# Design review: an antibody Fv against an Acinetobacter RelE/StbE toxin

The target is a RelE/StbE family addiction module toxin from Acinetobacter: MLIVNWKQTAINDLDGITTYIFDHNPIAALTLADEILQTAERLADMPYSGRLGRVDGTREKILHPNYLVVYQVTSTAINILNILHTKREYP

The starting Fv has these heavy and light variable domains: VH: EVQLVESGGGLVQPGGSLRLSCAASGFQIVLYDMNWVRQAPGKGLEWVGEILRIVAGGTTHYAESVKGRFTISRDDSKNSLYLQMNSLKTEDTAVYYCARDTRRYSDGRLLGLGLDPWGQGTTVTVSS VL: DIVMTQTPLSLSVTPGQPASISCKSSQSLVDSYGITLLNWVLQKPGQSPQRLIYEVSNRASGVPDRFSGSGSGTDFTLKISRVEAEDVGVYYCMQSLSLITFGQGTKLEIK

Co-folded model of the target and the binder:
């Protein structure tokens, strides 16, 4: 069974996304954060459901209408690398 | 498997201090609110306090019986939760459990899934 | 604080017979969306507590269907349709609408 492992970069992204919203609407911020977390954790059930990422060895999946995850599949884990706005350029 | 392991309990005199630790494995505490709950010998469960996850502001709340004496902290990079207990009293004698709060918000609603998992507990004895 | 009151505090049951535990809260446990934040927790002898039922009536994973929860507002009930030896322990109701509080616990024993 694959473990979902959030890297610090992804944690920082999630925190940045929700911080301003939390100050004005805590319920909306928590709802967004939990929807992103829940959808990312389902990647353990469907590790290859995301498209190939812009960075070699990664995949991308829409987690929420405005946000995608950049993640990596290993033999033991799903590594959540970043949570990005769907229109943001990267790397 | 999802697991919590407490440590740091022991014998301490009234007025003393102890720091409890709770190490998580199989999940990352950064994603969850975390709680301390205690149980005095022969008594029921008593909530001690919580620390919210970073996306919820990382704030703490305490039972009135420990407010001002106990401090909950978390180190998400070490996957660990802490309870600093100061000015200990004999009535603080208990087994201390950490527990993960599985509540979450979906579609603007709170889903209350309870506390899961609980650790095995660590014993604090405050006695002269 | 929301006060949770359990009855009875002790229950002795012949194996195979039903058991019923009542929990009353000092105020409604229903949130603004109609969700009732009442849970049941079991502590078996010598073990740490474990989740049993959440949101009044939903069994946690691995909990046998002989356990059922019901109730609304301030009045809640945990039932065991046919008590087995493995069911011994202390049962707590717990609310999570505000800062968590527990009932006093009900000790279930086999006679």
């Amino acid at each position: 069974m694959l473990i979902v492992n959030w890297k610090q970069t992804a944690i920082n992204d999630l925190d940045g996304i929700t911080t301003y919203i939390f100050d004005h609407n805590p319920i909306a911020a928590l709802t967004l954060a939990d929807e992103i977390l829940q959808t990312a954790e389902r990647l353990a059930d469907m590790p290859y459901s995301g498209r190939l990422g812009r960075v070699d060895g990664t995949r991308e999946k829409i987690l929420h209408p405005n946000y995608l995850v950049v993640y990596q599949v290993t033999s033991t884990a799903i590594n959540i690398l970043n949570i990005l706005h769907t229109k943001r350029e990267y790397p | 498997e999802v697991q919590l392991v407490e440590s740091g309990g022991g014998l301490v005199q009234p007025g003393g201090s102890l720091r409890l630790s709770c190490a998580a494995s199989g999940f990352q505490i950064v994603l969850y609110d975390m709680n301390w709950v205690r149980q005095a010998p022969g008594k029921g469960l008593e909530w001690v306090g919580e620390i919210l996850r970073i996306v919820a502001g990382g704030t703490t709340h305490y039972a009135e019986s420990v407010k001002g004496r106990f401090t909950i902290s978390r180190d998400d990079s070490k996957n660990s939760l802490y309870l600093q207990m100061n000015s200990l009293k004999t009535e603080d004698t208990a087994v201390y459990y950490c527990a993960r709060d599985t509540r979450r918000y979906s579609d603007g609603r709170l889903l209350g899934l309870g506390l899961d998992p609980w650790g095995q507990g660590t014993t604090v004895t405050v006695s002269s | 604080d929301i006060v949770m009151t359990q009855t009875p505090l002790s229950l002795s049951v012949t194996p195979g017979q039903p058991a019923s535990i009542s929990c009353k809260s000092s105020q409604s446990l229903v949130d603004s969306y109609g969700i009732t934040l009442l849970n049941w927790v079991l502590q078996k002898p010598g073990q740490s507590p474990q989740r049993l039922i959440y949101e009044v009536s939903n069994r946690a994973s691995g909990v046998p269907d002989r356990f059922s929860g019901s109730g609304s507002g301030t009045d809640f009930t945990l039932k065991i349709s046919r008590v087995e030896a493995e069911d011994v322990g202390v049962y707590y109701c717990m609310q999570s609408l505000s800062l968590i509080t527990f009932g006093q616990g009900t000790k279930l024993e086999i006679k």

The site is mostly helical, running from target Ile11 to Leu37, with a strand at Val4 to Trp6. Its hydrophobic side chains lie among polar ones, including target Asp15, Thr31 and Asp34.

The heavy chain makes the starting contacts. CDR-H1 meets the strand and target Ile11 and Leu37. CDR-H2 covers target Leu14, Asp15, Ala33 and Asp34, while CDR-H3 follows the target from Ile27 to Glu35.

The structures and binding effects described here are computed, and however reasonable they look, none has been measured. Numbering is sequential along each chain and follows no antibody scheme. Each mutant is built on the template, meaning the best design so far, and compared with it.

## 1. Heavy positions 54 and 105

With arginine in place of heavy Ile54 and leucine in place of heavy Tyr105, the mutant is predicted to bind far worse. In the template, Ile54 rests against target Asp15, while Tyr105 covers target Ile27, Leu30 and Thr31 and hydrogen-bonds through its backbone to target Asp34. The mutant has no reliable pose, and the two effects cannot be separated.

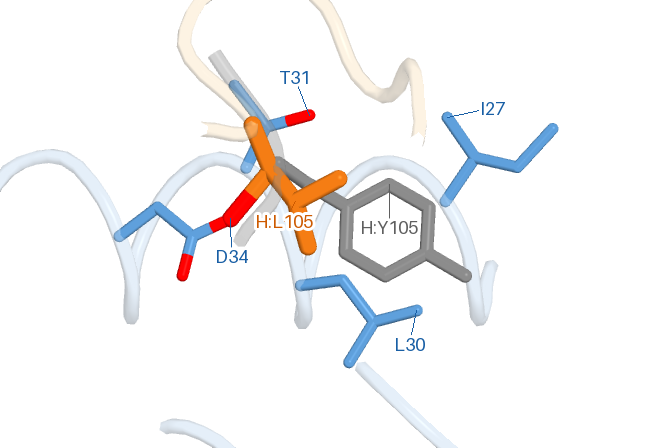
Leucine in place of heavy Tyr105, with the old side chain gray, the new one orange, and target Ile27, Leu30, Thr31 and Asp34 blue. Dashes in these pictures mark polar contacts in a single prediction; the discussion ignores those that don't recur across predictions.

## 2. Heavy position 108

Aspartate in place of heavy Gly108 is predicted to boost binding. Glycine at this CDR-H3 position can bond to target Thr31 only through its backbone, whereas aspartate offers a side-chain hydrogen bond. A carboxylate is a good acceptor for a threonine hydroxyl, which plausibly explains the gain. Asp108 joins the template.

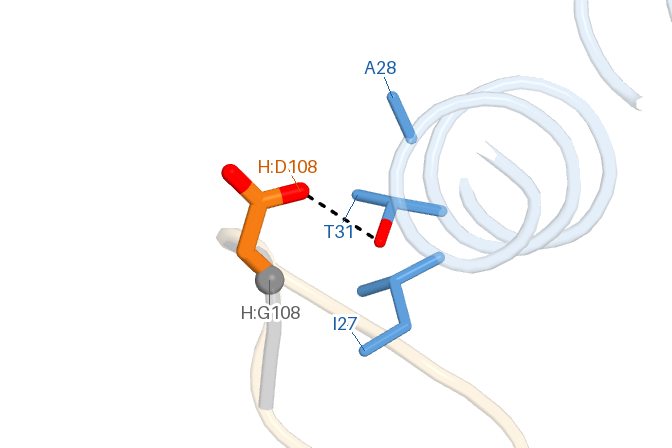
Aspartate in place of heavy Gly108, beside target Ile27, Ala28 and Thr31.

## 3. Heavy position 30

Isoleucine in place of heavy Val30 gives a mutant that ranks far lower. The valine, in CDR-H1, only grazes target Ile11, yet adding one carbon leaves the Fv without a dependable placement. The loop may have little room here, though so light a contact does not explain the loss.

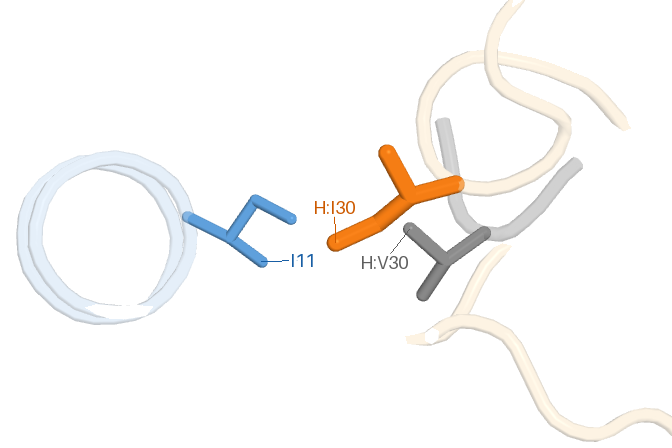
Isoleucine in place of heavy Val30, laid onto the template's pose near target Ile11.

## 4. Heavy positions 28 and 105

The mutant with tryptophan in place of heavy Gln28 and glycine in place of heavy Tyr105 is expected to be a much weaker binder. Gln28 lies against target Trp6 and hydrogen-bonds to its backbone. No convincing complex emerges for the mutant, perhaps because it gives up both that amide and the tyrosine ring on the target helix.

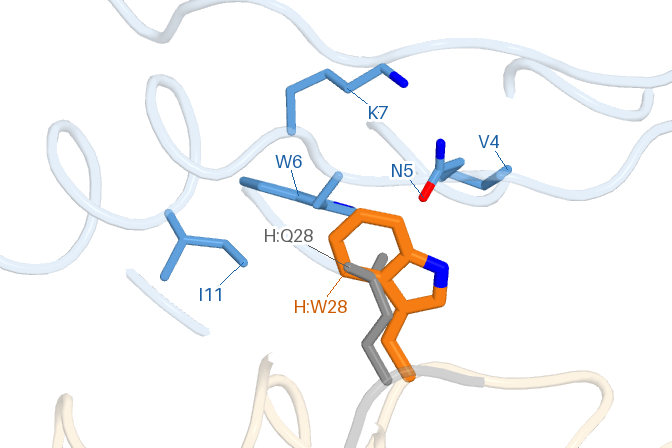
Tryptophan in place of heavy Gln28, overlaid on the template's pose with target Val4 to Lys7 and Ile11.

## 5. Heavy position 33 and light position 37

Serine in place of heavy Asp33, together with phenylalanine in place of light Leu37, is predicted to boost binding. Neither position, in CDR-H1 and CDR-L1 respectively, holds a steady target contact before or after.

The interface shifts elsewhere. Heavy Val55 trades target Thr18 for Leu30, and heavy Asp108 gains contact with target Ile27 as light Tyr33 loses it. Heavy Tyr32 gives up a hydrogen bond to target Glu41. The benefit is probably indirect, through how the loops sit, and cannot be assigned to either edit. Both carry forward.

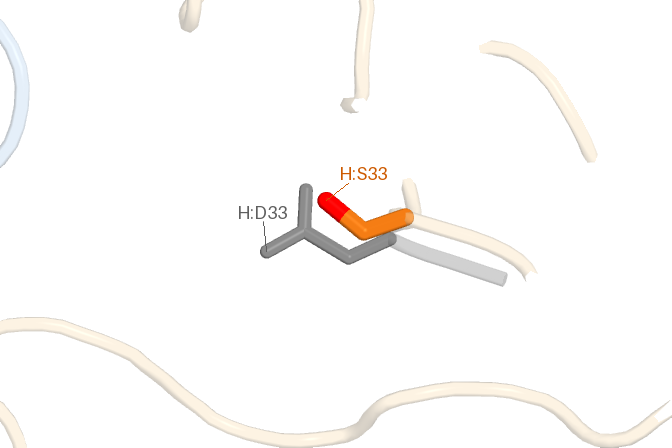
Serine in place of heavy Asp33, with no target residue near enough to draw.

## 6. Heavy positions 104 and 108

Lysine in place of heavy Arg104 and proline in place of heavy Asp108 are predicted to diminish binding sharply. Arg104 leans on target Asp34 and hydrogen-bonds to target Gln38. Asp108 touches target Ile27 and now holds target Thr31 through both backbone and side chain. The mutant cannot be placed reliably. Proline lacks the carboxylate and may distort CDR-H3, but lysine could also contribute.

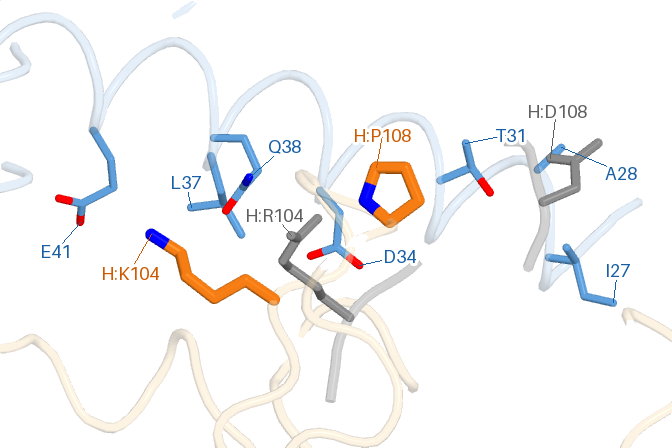
Lysine in place of heavy Arg104 and proline in place of heavy Asp108, laid onto the template's pose near target Ile27, Thr31, Asp34 and Gln38.

## 7. Heavy position 28

With phenylalanine in place of heavy Gln28, the Fv ranks far lower. The glutamine sits against target Asn5 and Trp6 and bonds to the latter's backbone, while the mutant's pose is uncertain. A phenyl ring cannot make that bond, which suggests that the strand needs a polar partner.

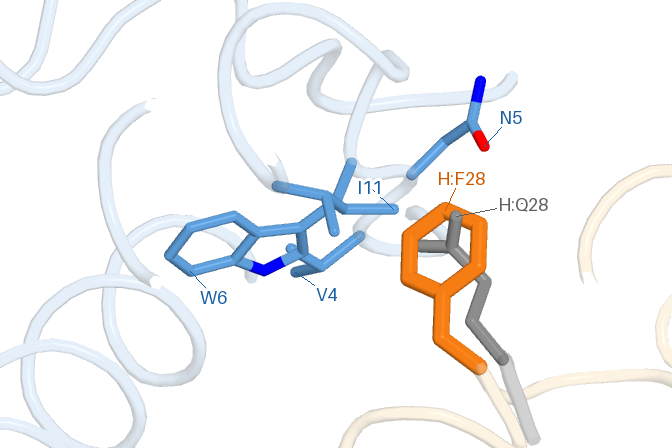
Phenylalanine in place of heavy Gln28, superimposed on the template's pose beside target Val4, Asn5, Trp6 and Ile11.

## 8. Heavy positions 31 and 53

This mutant carries proline in place of heavy Leu31 and phenylalanine in place of heavy Arg53, and is predicted to bind much worse. Leu31 nestles against target Trp6 and Leu37, and Arg53 forms a salt bridge with target Asp34. The new pose is unreliable. Loss of the charge pair and strain in CDR-H1 are both possible causes.

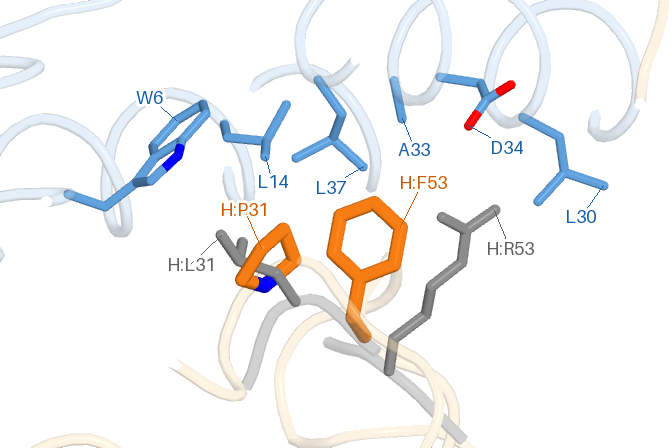
Proline in place of heavy Leu31 and phenylalanine in place of heavy Arg53, with target Trp6, Leu14, Asp34 and Leu37.

## 9. Heavy position 105

Lysine in place of heavy Tyr105 is predicted to diminish binding greatly. The Fv adopts a different pose, in which lysine merely brushes target Thr19 and keeps none of the tyrosine's contacts. This single edit suggests that the largely nonpolar patch of target Ile27, Leu30 and Thr31 needs a broad ring to cover it.

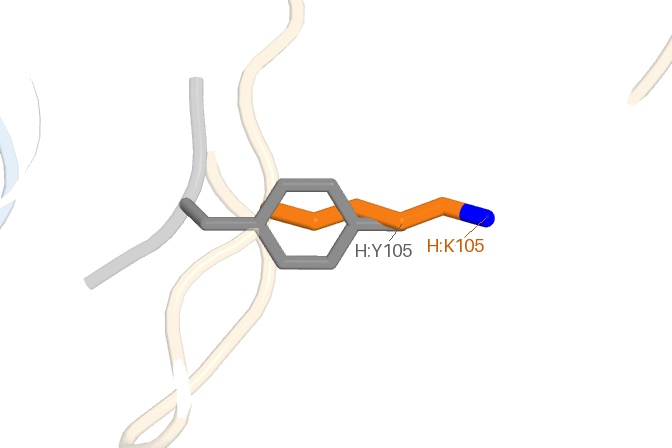
Lysine in place of heavy Tyr105, with the template laid onto the mutant's pose and no target residue close enough to draw.

## 10. Heavy position 28

With isoleucine in place of heavy Gln28, the mutant is expected to be a far weaker binder. Isoleucine still touches target Trp6, but loses the backbone hydrogen bond and the contact with target Asn5. New contacts from heavy Tyr32 to target Leu37 and Glu41 do not make up the difference. As with phenylalanine, hydrophobic contact seems a poor substitute for the amide.

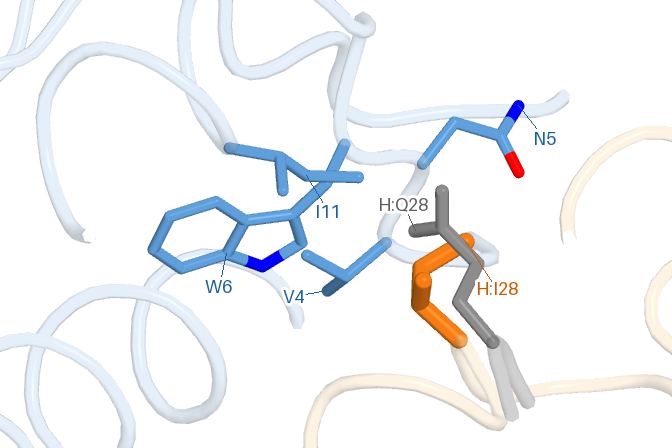
Isoleucine in place of heavy Gln28, next to target Val4, Asn5, Trp6 and Ile11.

## 11. Heavy positions 31 and 105

Tryptophan in place of heavy Leu31 and arginine in place of heavy Tyr105 yield a mutant that ranks much lower. Both original residues meet hydrophobic surface, and no trustworthy pose remains after the edits. Tryptophan may crowd target Trp6 and Leu37, while arginine would bring a charge to target Ile27 and Leu30.

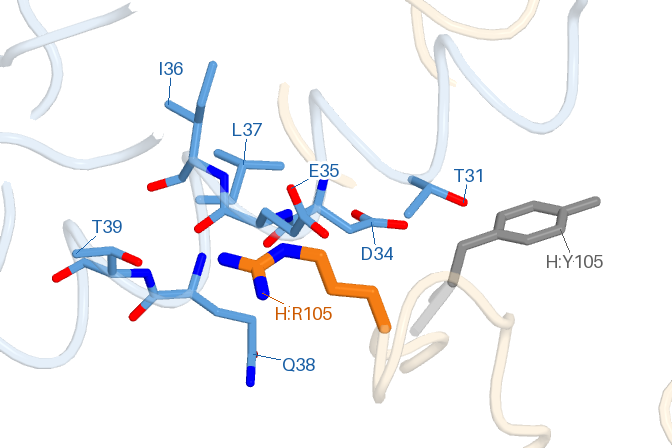
Arginine in place of heavy Tyr105, laid onto the template's pose with target Thr31 and Asp34 to Thr39.

## 12. Heavy positions 30 and 108

Given tyrosine in place of heavy Val30 and glutamine in place of heavy Asp108, the Fv is predicted to bind far worse. Tyr30 loses valine's faint contact with target Ile11. Gln108 lies against target Ile27 and Thr31 and keeps the backbone bond to Thr31, but lacks the side-chain bond. Heavy Val55 gains target Thr18, while heavy Gln28 loses target Asn5 and its bond to Trp6. Either missing hydrogen bond could matter.

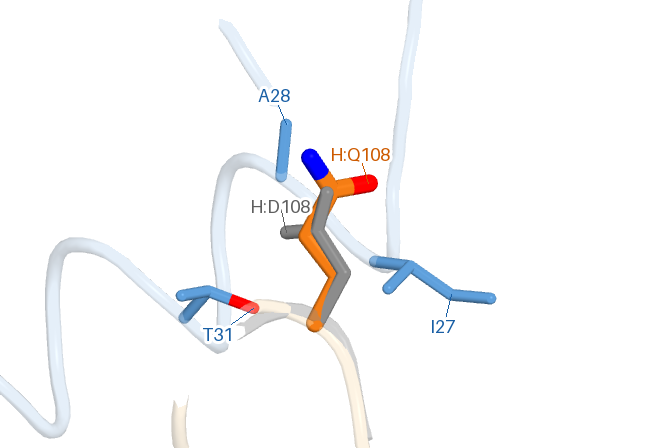
Glutamine in place of heavy Asp108, beside target Ile27, Ala28 and Thr31.

## 13. Heavy positions 56 and 104

Isoleucine in place of heavy Ala56, paired with asparagine in place of heavy Arg104, is predicted to diminish binding severely. Ala56, in CDR-H2, just reaches target Phe22 and Leu30, where a larger residue might clash. Asparagine may be too short to reproduce arginine's contacts with target Asp34 and Gln38. Without a dependable pose, both ideas remain conjecture.

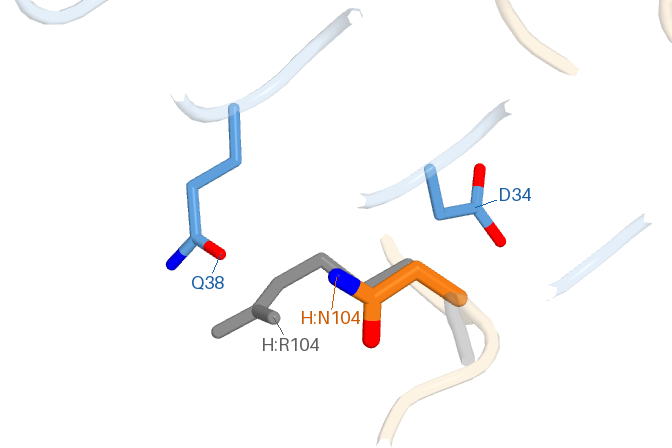
Asparagine in place of heavy Arg104, with target Asp34 and Gln38.

## 14. Heavy positions 30 and 31

The mutant with proline in place of heavy Val30 and isoleucine in place of heavy Leu31 ranks far lower. Pro30 sits more firmly on target Ile11, Ile31 retains target Trp6 and Leu37, and heavy Val55 adds target Thr18. These contacts do not account for the result.

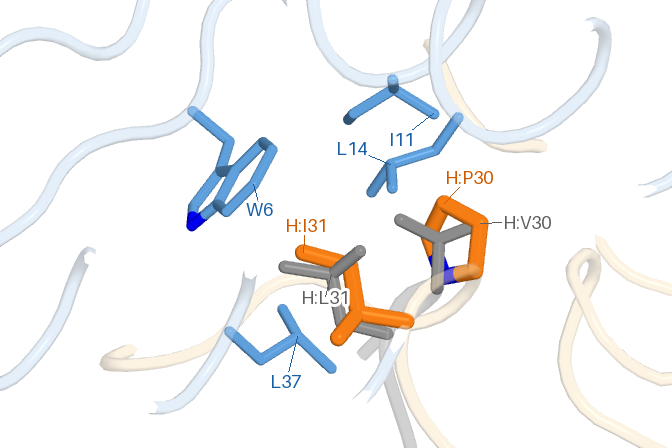
Proline in place of heavy Val30 and isoleucine in place of heavy Leu31, among target Trp6, Ile11, Leu14 and Leu37.

## 15. Heavy positions 30 and 53

Proline in place of heavy Val30 and methionine in place of heavy Arg53 produce what is expected to be a much weaker binder. Its placement is too uncertain to show contacts. Uncharged methionine cannot form the salt bridge to target Asp34, but proline also appears in mutant 14 and may carry its own cost.

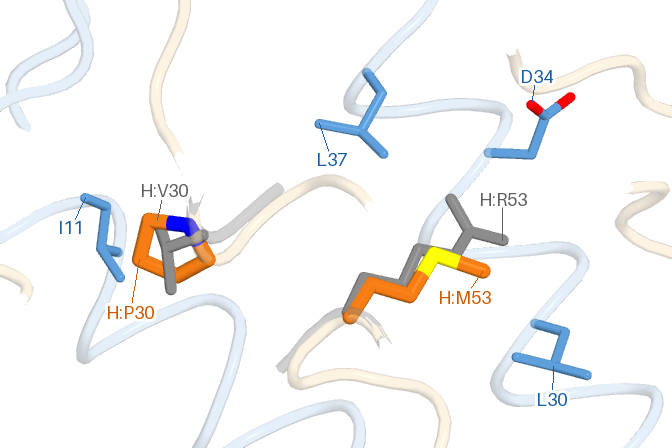
Proline in place of heavy Val30 and methionine in place of heavy Arg53, with target Ile11, Leu30, Asp34 and Leu37.

## 16. Heavy positions 28 and 105

With threonine in place of heavy Gln28 and lysine in place of heavy Tyr105, the mutant is predicted to bind much worse. The pose changes: Thr28 meets target Leu37 instead of the strand, and Lys105 only skims target Thr19. The resemblance to mutant 9 suggests that losing the tyrosine is enough to move the Fv.

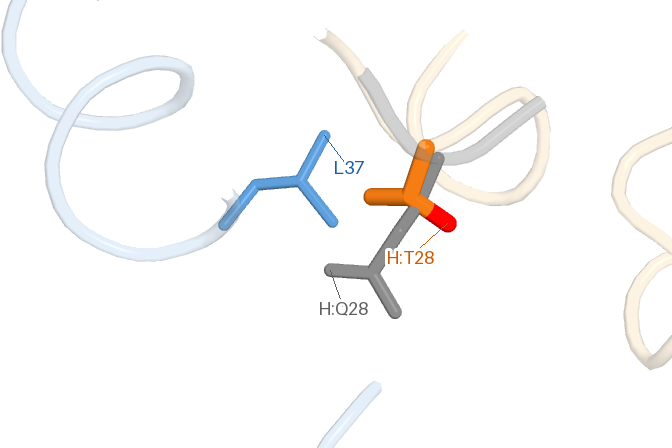
Threonine in place of heavy Gln28 near target Leu37, with the template laid onto the mutant's pose.

## 17. Heavy positions 54 and 104

With leucine in place of heavy Ile54 and tyrosine in place of heavy Arg104, the mutant is expected to be a stronger binder. Leucine keeps the contact with target Asp15. Tyrosine stays against target Asp34 but drops arginine's hydrogen bond to target Gln38, so that bond appears dispensable. No new contact explains the gain, though either side chain may fit its surface more closely. Both edits enter the template.

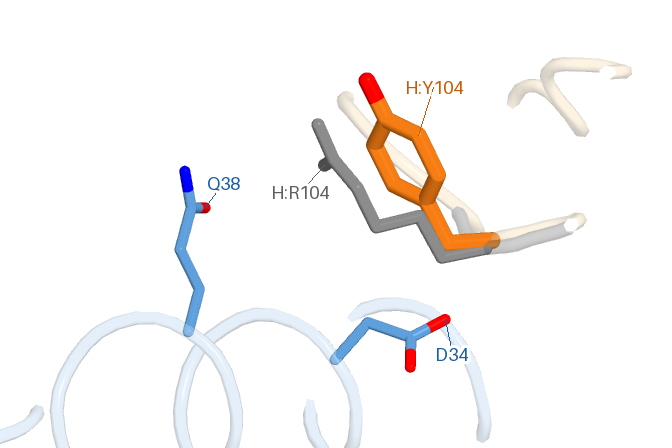
Tyrosine in place of heavy Arg104, beside target Asp34 and Gln38.

## 18. Heavy positions 54 and 104

Glutamine in place of heavy Leu54 and histidine in place of heavy Tyr104 are predicted to diminish binding. Gln54 makes only glancing contact with target Ile11 and Asp15, while His104 remains on target Asp34. Heavy Asp107 also comes close to target Glu35. Looser packing and repulsion between these two acids could each contribute, and the template is unchanged.

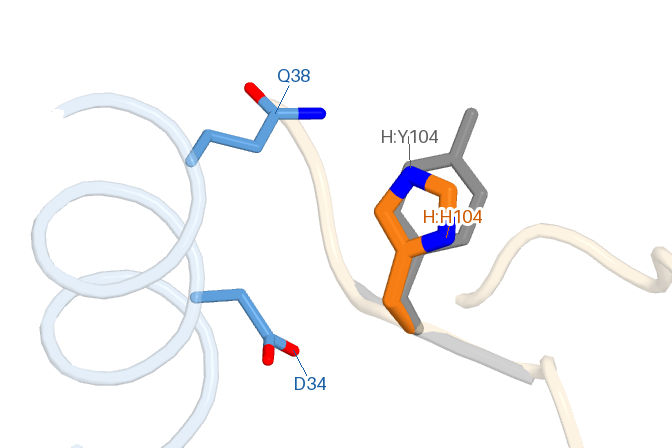
Histidine in place of heavy Tyr104, beside target Asp34 and Gln38.

## The resulting design

Mutant 17 ranks highest overall: VH: EVQLVESGGGLVQPGGSLRLSCAASGFQIVLYSMNWVRQAPGKGLEWVGEILRLVAGGTTHYAESVKGRFTISRDDSKNSLYLQMNSLKTEDTAVYYCARDTRYYSDDRLLGLGLDPWGQGTTVTVSS VL: DIVMTQTPLSLSVTPGQPASISCKSSQSLVDSYGITFLNWVLQKPGQSPQRLIYEVSNRASGVPDRFSGSGSGTDFTLKISRVEAEDVGVYYCMQSLSLITFGQGTKLEIK

It differs from the start by heavy Ser33, Leu54, Tyr104 and Asp108, and light Phe37. It is predicted to bind far better than the starting Fv, with moderate confidence in the modelled interface.

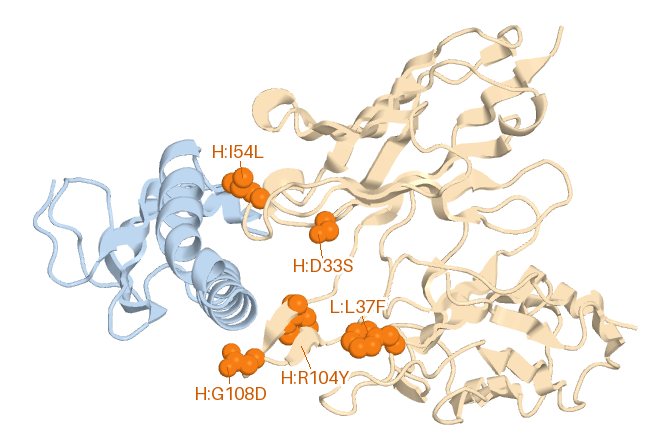
The whole final complex, with the target pale blue, the Fv pale orange, and side chains that differ from the start as orange spheres.

## What this target wants from a binder

The predictions favor a heavy chain that holds both the strand and the helical face. The clearest preferences are glutamine at heavy 28, bonded to the backbone of target Trp6, and tyrosine at heavy 105, spread over target Ile27, Leu30 and Thr31. Aspartate at heavy 108 adds a hydrogen-bond acceptor for target Thr31, and heavy 30 does best as a compact valine. Single edits support all four choices.

Paired edits give less certain support for leucine at heavy 31 against target Trp6 and Leu37, and for arginine at heavy 53 opposite target Asp34. Aliphatic Leu54 and aromatic Tyr104 on the heavy chain are favored together, as are heavy Ser33 and light Phe37 away from direct contact. Heavy Val55, never varied, supplies nonpolar contact with target Leu14, Leu30 and Ala33.

The predictions argue against hydrophobic replacements at heavy 28, extra bulk at heavy 30, and small, aliphatic or positively charged residues at heavy 105. More tentatively, they discourage removing the salt bridge, putting proline into the contacting loops, or drawing heavy Asp107 toward target Glu35.